# Nanobody loops against a plant PHD-type domain-containing protein

The nanobody covered a surface built mostly from strands, edged by loops and short helices, on a PHD-type domain-containing protein from Pentapetalae. Aromatic side chains, charged groups and exposed backbone all lay within this patch.

Target sequence: MAKAKAPRRTLDSYTVKPINKTVKPGDCVLMRPSDPSKPSYVAKIERIESDGRGPNVRVRVRWYYRPEESIGGRRQFHGSKEVFLSDHYDTQSADTIEGKCMVHSFKNYTKLDAVGNDDFFCRFEYNSSTGAFNPDRVAVYCKCEMPYNPDDLMVQCEGCSDWFHPACIEMSAEEAKRLDHFFCENCSSEGQKKLQNSHNTRQSDAKAETKRRRR

Starting nanobody, numbered sequentially along its chain: EVQLVESGGGLVQPGRSLTLSCAASYLSISRNTMGWYRQAPGKQRELVAAISFYLTDYADSVKGRFTISRDNAKNSIYLQMNSLRPEDTALYYCALFRDGISDYDVDSISYWGQGTQVTVSS

Modelled complex:
């Protein structure tokens, strides 16, 4: 018989030995960046393959892009943990995996009790060839008419239900945290009241459903 | 659409140097494998040099004379060609393929540039 090499085969899981972590298709992972001064790349594992000789395990991934990594760069409304699901698939050595992470839907991210170092969220698909996003329109808030950044402190108007950045309405962050009730200028004849500490502010309660849209 | 634009070709005497450039548009090159291929008259298109985000690789005929490099800020790759020989005469193409582990097969190339001519003659 001719000398046959073992064909590549799909693995259900693989333990990345330097970090002693087991990964499987569907997991999100942190991968070593090409520039070591940059943060780790974020990827979703689509498939794990072996060449049959053991040490040469490869992962087929779908890249997430951080806003800084996109053609358009980071915008003001992008969260610090935000990533975009790209159309860029790639095959890399499994040994480039540095750890596991979670990429949440935007809705689920805003419901987290605590955001850990390895938590991310995604609300956009990103075309890595054109720089385009899907969706190309999102809800906007405040008089600045910006999409919601879940890192921002905002106060909700009880009159119109819109959300406002304290700075955009000449309110300090401390004032915003102490509000009992808030009515924006359009909804109040008396203007805004300074109230004692109570929680009528949120960083992550905006819905995707919109009254206004950007672009 | 991804565009690759080569420049820097020309006519030079043997022993001299040239630098080729390839600027990419509409795609960040930082997570892509890129390379230089060349095609001499009557010959097949062949790999000259490749750069992935962990490795560089060179055809045996150019090792020690040519250096591929990447500048992510300018979204460009370069080929420094030193000690040029008449047999380096060819049309040089920039290539991009979106797989980090590749056998450099011409059929694996996702995008090609138009090419830039390098002619080495006395």
């Amino acid at each position: 018989m001719a000398k046959a090499k073992a064909p590549r085969r799909t693995l259900d899981s693989y333990t990345v030995k330097p970090i002693n972590k087991t990964v499987k298709p569907g997991d999100c992972v942190l991968m070593r960046p090409s520039d070591p001064s940059k943060p780790s790349y974020v990827a979703k594992i689509e498939r794990i393959e072996s060449d049959g000789r053991g040490p040469n395990v490869r992962v087929r991934v779908r890249w997430y892009y951080r806003p800084e990594e996109s053609i358009g760069g980071r915008r003001q409304f992008h969260g610090s943990k935000e990533v975009f699901l790209s159309d860029h698939y790639d095959t890399q050595s499994a040994d480039t995996i540095e750890g596991k992470c979670m990429v949440h839907s935007f809705k689920n991210y805003t419901k987290l009790d605590a955001v850990g170092n390895d938590d991310f969220f995604c609300r956009f698909e990103y075309n890595s060839s054109t720089g385009a996003f899907n969706p190309d329109r999102v809800a906007v808030y405040c008089k600045c008419e910006m999409p919601y950044n879940p890192d921002d402190l905002m106060v909700q108007c009880e009159g119109c239900s819109d959300w406002f950045h304290p700075a955009c309405i000449e309110m300090s962050a401390e004032e915003a945290k102490r509000l009992d009730h808030f009515f924006c200028e359009n909804c109040s004849s008396e203007g805004q009241k300074k109230l004692q500490n109570s929680h009528n502010t949120r960083q992550s309660d905006a819905k995707a459903e919109t009254k206004r849209r950007r672009r | 659409e991804v565009q690759l634009v080569e420049s820097g070709g020309g006519l030079v005497q043997p022993g001299r140097s040239l630098t080729l450039s390839c600027a990419a548009s509409y795609l960040s090159i930082s997570r892509n494998t890129m390379g230089w291929y060349r095609q001499a008259p009557g010959k097949q298109r062949e790999l000259v040099a490749a750069i992935s985000f962990y490795l560089t690789d060179y055809a045996d005929s150019v090792k020690g004379r040519f250096t591929i490099s990447r500048d992510n800020a300018k979204n460009s790759i370069y080929l420094q060609m030193n000690s040029l020989r008449p047999e380096d005469t060819a049309l040089y193409y920039c290539a991009l393929f979106r797989d980090g582990i590749s056998d450099y097969d011409v059929d694996s190339i996702s995008y090609w540039g138009q090419g830039t001519q390098v002619t080495v003659s006395s």

At the start, binder R31 in CDR1 and F53 in CDR2 both lay against target Y41 and W63, while CDR3 ran beside the target strand carrying D90 and T91. Every structure and effect on binding described here was computed, and none was measured in an experiment.

## CDR1 and the rim around target E69

The first trial, Y26S, gave a predicted loss. The tyrosine had only grazed target I71, yet with serine the nanobody could not be placed reliably. So marginal a contact did not explain the result.

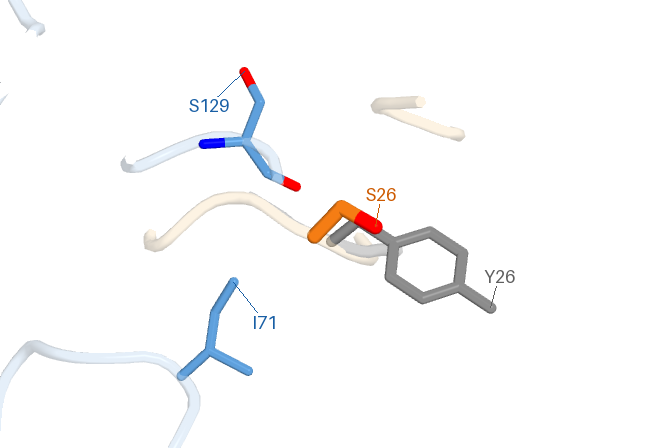
Y26S near target I71 and S129, with the old side chain gray, the new one orange and target residues blue. These views use one predicted model apiece and draw its polar contacts as dashes; the text counts only contacts that most of the models share.

With S28Q, computed binding went up, and this variant became the best design so far. Serine had made no consistent contact, whereas the longer glutamine reached target I71. The nanobody shifted, gaining hydrogen bonds from its S30 and F53 backbones to target Y41 and S34 and losing one from its R98 to target S128. The gain may have reflected this reseating as well as the added reach.

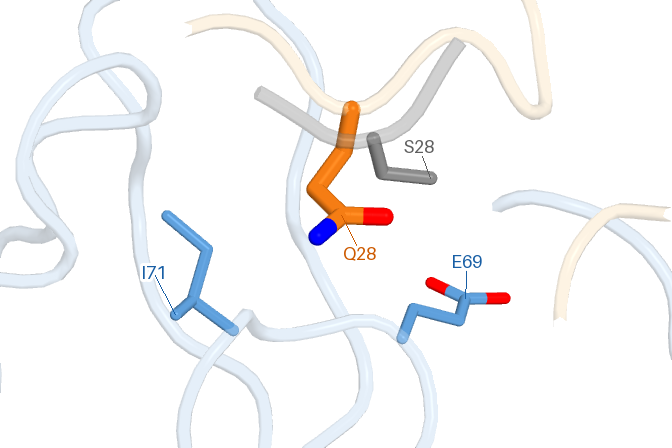
S28Q beside target E69 and I71.

Adding S30I weakened predicted binding. Isoleucine rested against target E69, but the backbone hydrogen bond to target Y41 disappeared, as did the bonds from binder D99 and G100 to the backbone of target T91. The new packing apparently did not repay those losses.

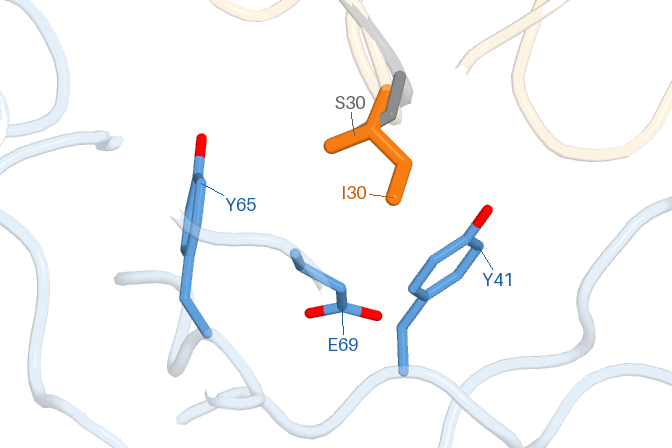
S30I with target Y41, Y65 and E69.

## The aromatic patch and the strand at target T91

Pairing F53Y in CDR2 with I101D in CDR3 produced a large predicted loss. Tyrosine hydrogen-bonded to target T96 but gave up phenylalanine's contacts with target M31, R32 and P33 and its hydrogen bonding to S34. Aspartate formed a salt bridge with target R58, but sat near the like charge of target E49 and lost the backbone pairing with T91. The pose shifted, and either mutation could have been responsible.

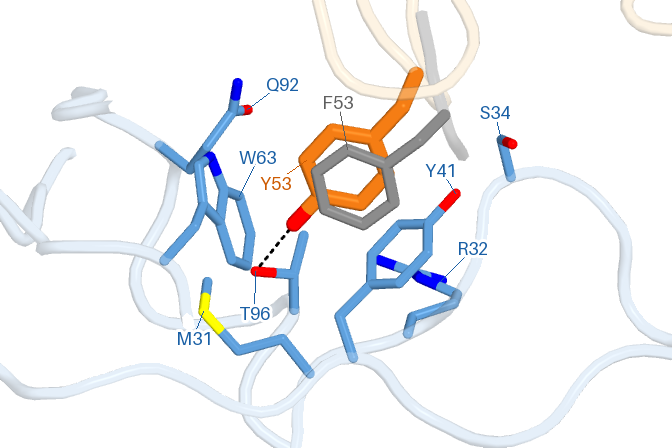
F53Y among target M31, S34, Y41, W63, Q92 and T96.

The combination of Y26G and Y54D was predicted to bind far worse. Binder Y26 had brushed target S129, and Y54 in CDR2 had leaned on target T96. No dependable pose emerged, and the two effects could not be separated.

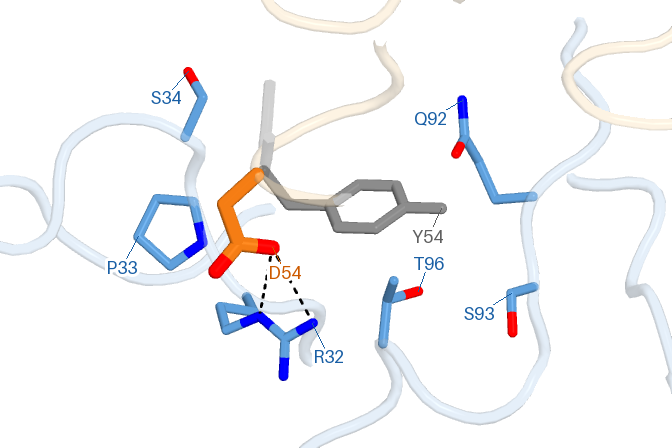
Y54D near target R32, S34, Q92 and T96.

G100R sent computed binding sharply down. This CDR3 glycine had hydrogen-bonded through its backbone to target D90 and T91, and the arginine variant had no convincing placement. Such a close approach to a strand probably left little room for a large side chain.

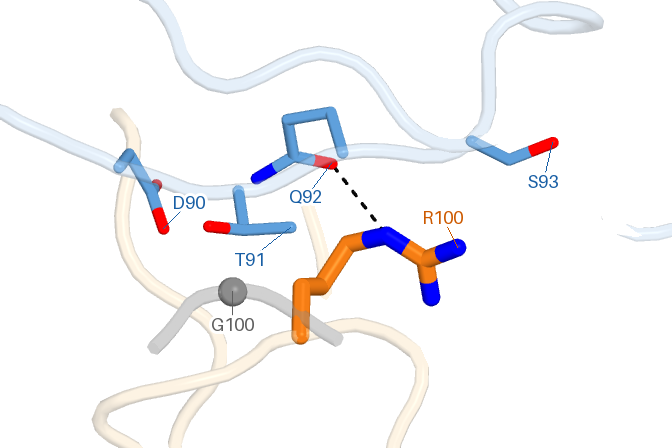
G100R beside target D90, T91, Q92 and S93.

Making F53G and Y54D together gave a predicted loss. Glycine kept only a faint contact with target Q92 in place of the ring's broad packing, while aspartate traded the contact with target T96 for a salt bridge to target R32. The nanobody adopted a different pose, so this bridge said little about what suited the original one.

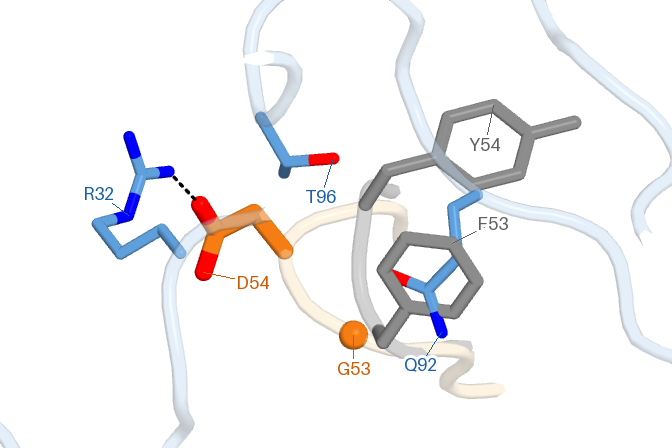
F53G and Y54D with target R32, Q92 and T96, the old binder laid onto the new pose.

S30I combined with I101L brought a predicted gain, and both joined S28Q in the best design so far. This time binder I30 lay against target Y41 and E69 while keeping its backbone bond to Y41. Leucine preserved the contact with target R58 and the backbone pairing with T91, and its packing moved from target T91 and S93 to Q92. Since S30I alone had been unfavorable, leucine's different branching plausibly let both loops settle, although I101L was never tried alone.

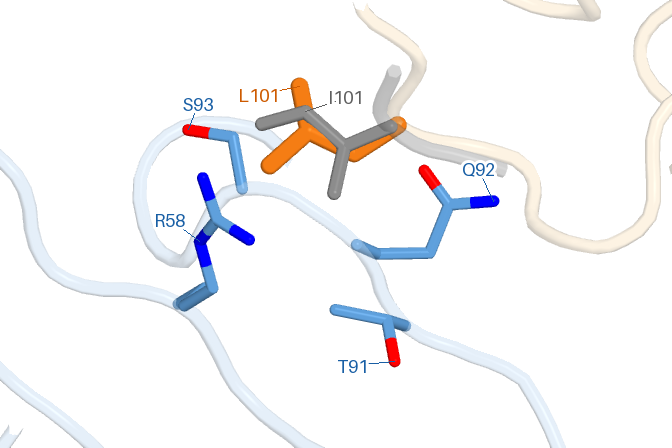
I101L with target R58, T91, Q92 and S93.

## Around target W63 and T96

F53G alone made predicted binding much weaker. The phenyl ring had nestled among target M31, R32, Y41, W63, Q92 and T96, whereas glycine scarcely reached Q92. The nanobody shifted and picked up other contacts, including a hydrogen bond from its T33 to target D90, but these evidently could not replace the ring.

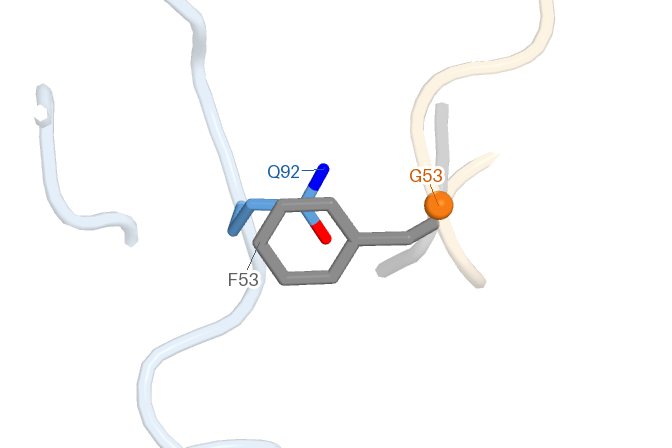
F53G near target Q92, with the old binder laid onto the new pose.

The CDR1 charge reversal R31D caused a large predicted loss. Arginine had stretched across target Y41, W63, Y65 and H88, bonded to the backbone of Y64 and formed a salt bridge with E69. The variant yielded no reliable pose. Aspartate was probably too short for that packing and would have brought a negative charge toward target E69.

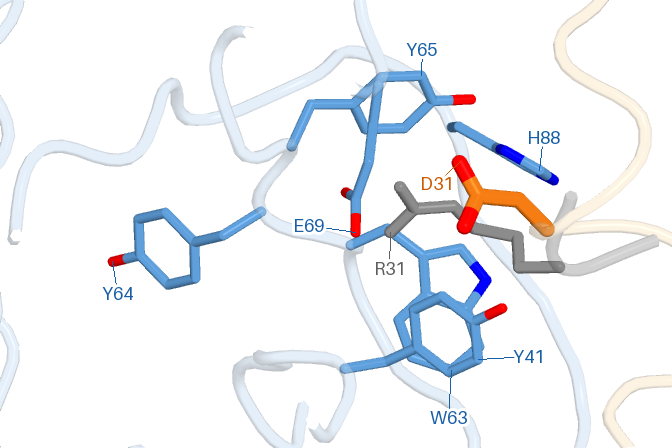
R31D laid onto the earlier pose, with target Y41, W63, Y64, Y65, E69 and H88.

Computed binding fell steeply for Y26G with G100R. Before the change, binder Y26 had skimmed target S129 and G100 had bonded to target D90 and T91; afterward the complex could not be modelled with confidence. G100R had already done similar damage alone, so little could be concluded about Y26G.

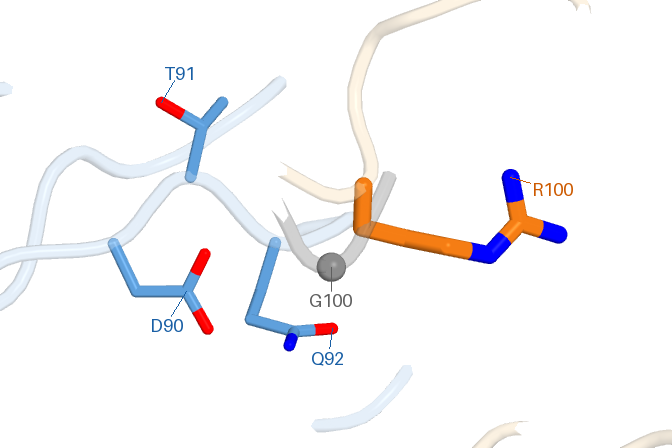
G100R laid onto the earlier pose, beside target D90, T91 and Q92.

On its own, Y54D was predicted to bind much worse. Tyrosine had covered target T96, and the aspartate variant found no trustworthy placement. A short, charged group was presumably a poor substitute for the ring's broad face.

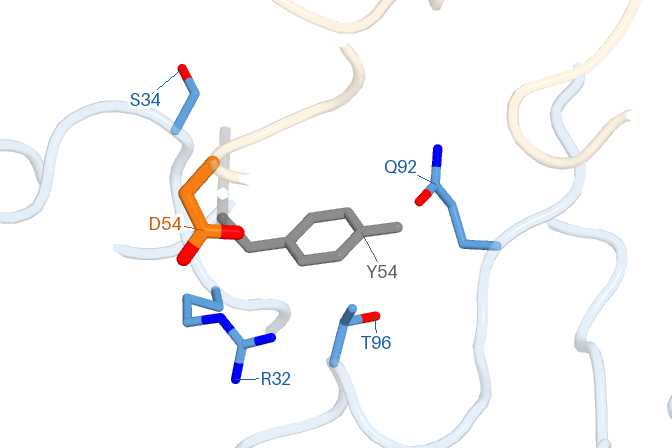
Y54D with target R32, S34, Q92 and T96.

Y54V also gave a large predicted loss. With valine replacing the ring that had rested on target T96, the pose was again uncertain, suggesting that hydrophobicity alone was insufficient here.

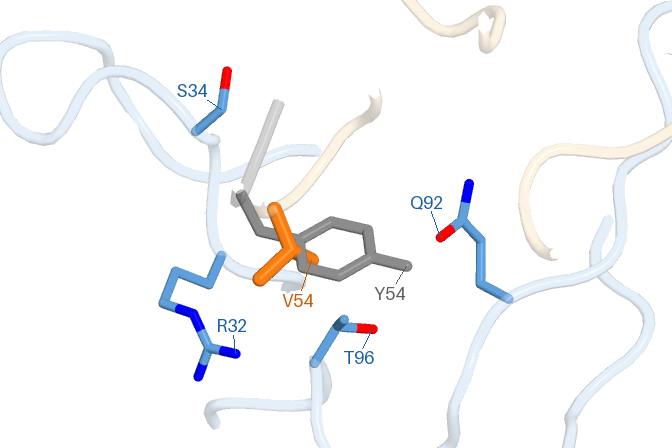
Y54V with target R32, S34, Q92 and T96.

When F53G was paired with D99L, predicted binding was far weaker. Besides removing the CDR2 ring, this replaced a CDR3 aspartate that had formed a salt bridge with target R60 and a hydrogen bond to the T91 backbone, despite lying near target D90. A leucine side chain could supply neither, but with no credible pose and F53G already costly alone, its share remained unknown.

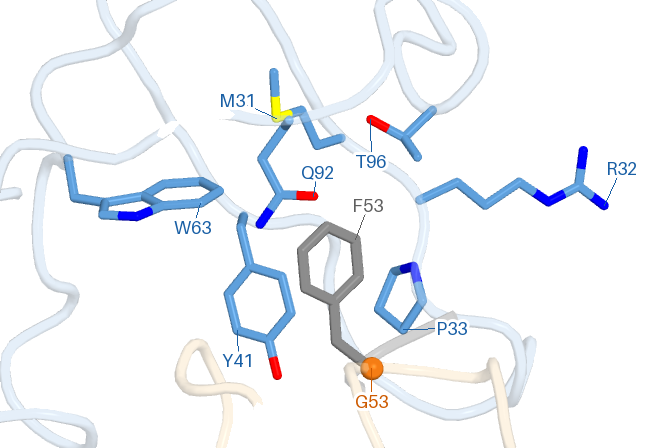
F53G laid onto the earlier pose, among target M31, Y41, W63, Q92 and T96.

Y54S lowered computed binding. Serine only skirted target R32, S34 and T96, and binder D99 lost its bond to the target T91 backbone. Reduced packing on T96 could account for all the losses at position 54, though the contacts did not explain why serine cost less than valine or aspartate.

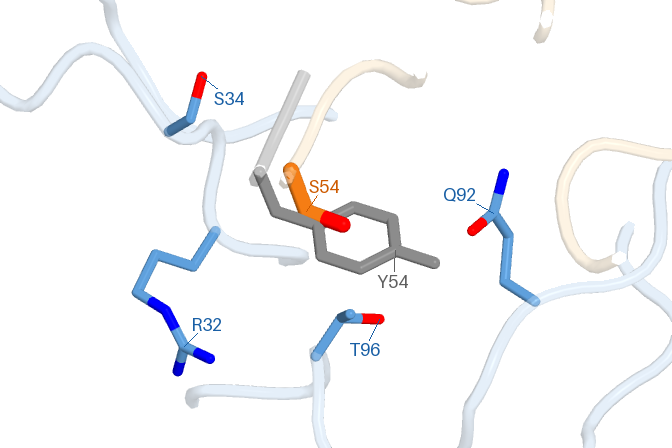
Y54S with target R32, S34, Q92 and T96.

Tried alone, F53Y led to a large predicted loss. The ring stayed against target M31, Y41, W63 and Q92 and gained a hydrogen bond to T96, but no longer packed against target R32 or T96. Binder I30 and D99 also lost their bonds to target Y41 and the T91 backbone, although binder Q28 gained one to the target E69 backbone. Accommodating the hydroxyl seemed to disturb a closely fitted site.

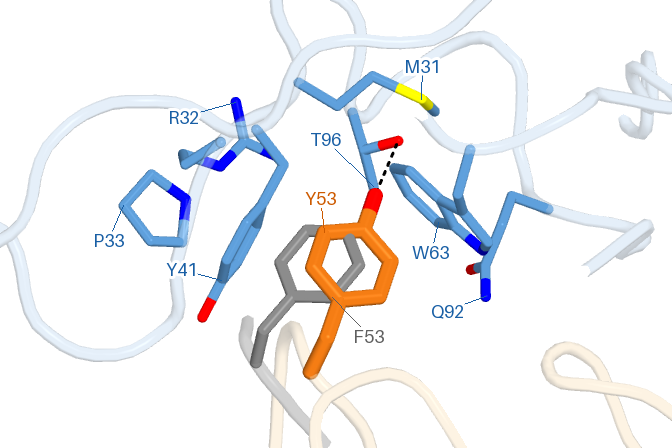
F53Y among target M31, R32, Y41, W63, Q92 and T96.

## The loop at target S128 and the strand from H88

N32R in CDR1 was predicted to bind better and was carried into the best design so far. Asparagine had hardly reached target H88, while the longer arginine lay against it and hydrogen-bonded to target S128. Nearby, binder L27 met target S129, and binder Q28 bonded to target Y126 and the E69 backbone. These additions apparently outweighed the contacts lost between binder I30, R31 and F53 and target Y41, H88 and R32, respectively.

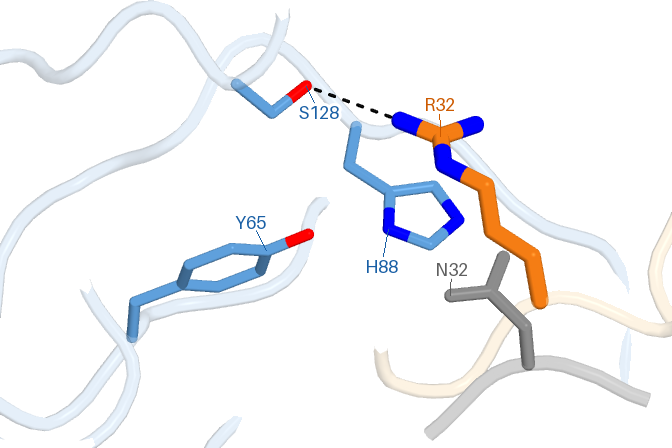
N32R with target Y65, H88 and S128.

Y26R together with G100R made predicted binding much weaker. Position 26 remained at the fringe of target S129, but binder R100 came close to the positive charge of target R58. Its backbone bond to target D90 was gone, and binder D99 and L101 lost their bonds to the target T91 backbone. This suggested how G100R might have done harm earlier, without excluding a cost from Y26R.

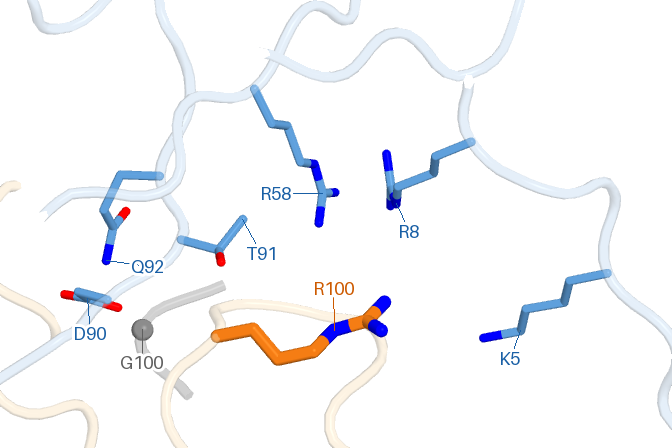
G100R with target K5, R8, R58, D90, T91 and Q92.

## The interface as a whole

The best design overall carried S28Q, S30I, N32R and I101L. It had a confidently modelled interface and was predicted to bind far better than the start.

Final sequence: EVQLVESGGGLVQPGRSLTLSCAASYLQIIRRTMGWYRQAPGKQRELVAAISFYLTDYADSVKGRFTISRDNAKNSIYLQMNSLRPEDTALYYCALFRDGLSDYDVDSISYWGQGTQVTVSS

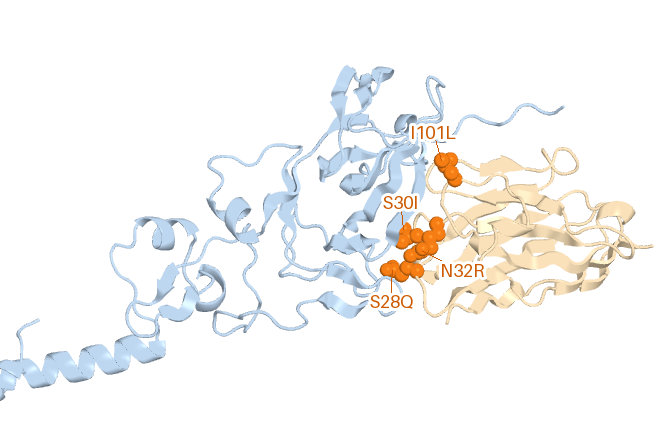
The final complex, with the target pale blue, the binder pale orange and side chains that differ from the start as orange spheres.

The predictions favored a binder anchored on target Y41 and W63 by an arginine at position 31, which also paired with target E69, and a phenylalanine at 53, with a tyrosine at 54 covering target T96. In CDR1 they favored long polar side chains, glutamine at 28 and arginine at 32, that reached toward target I71, H88, Y126 and S128. Isoleucine at 30 was favored only alongside leucine at 101. In CDR3, the preferred arrangement held binder D99, G100 and L101 close along the target strand, with D99 facing target R60, though the aspartate's own contribution was never isolated.

The predictions argued against a negative charge at binder position 31, removing the ring at 53 or 54, adding a hydroxyl at 53, and placing a bulky positive side chain at 100. They also favored keeping binder Y26, for reasons its sparse contacts did not reveal.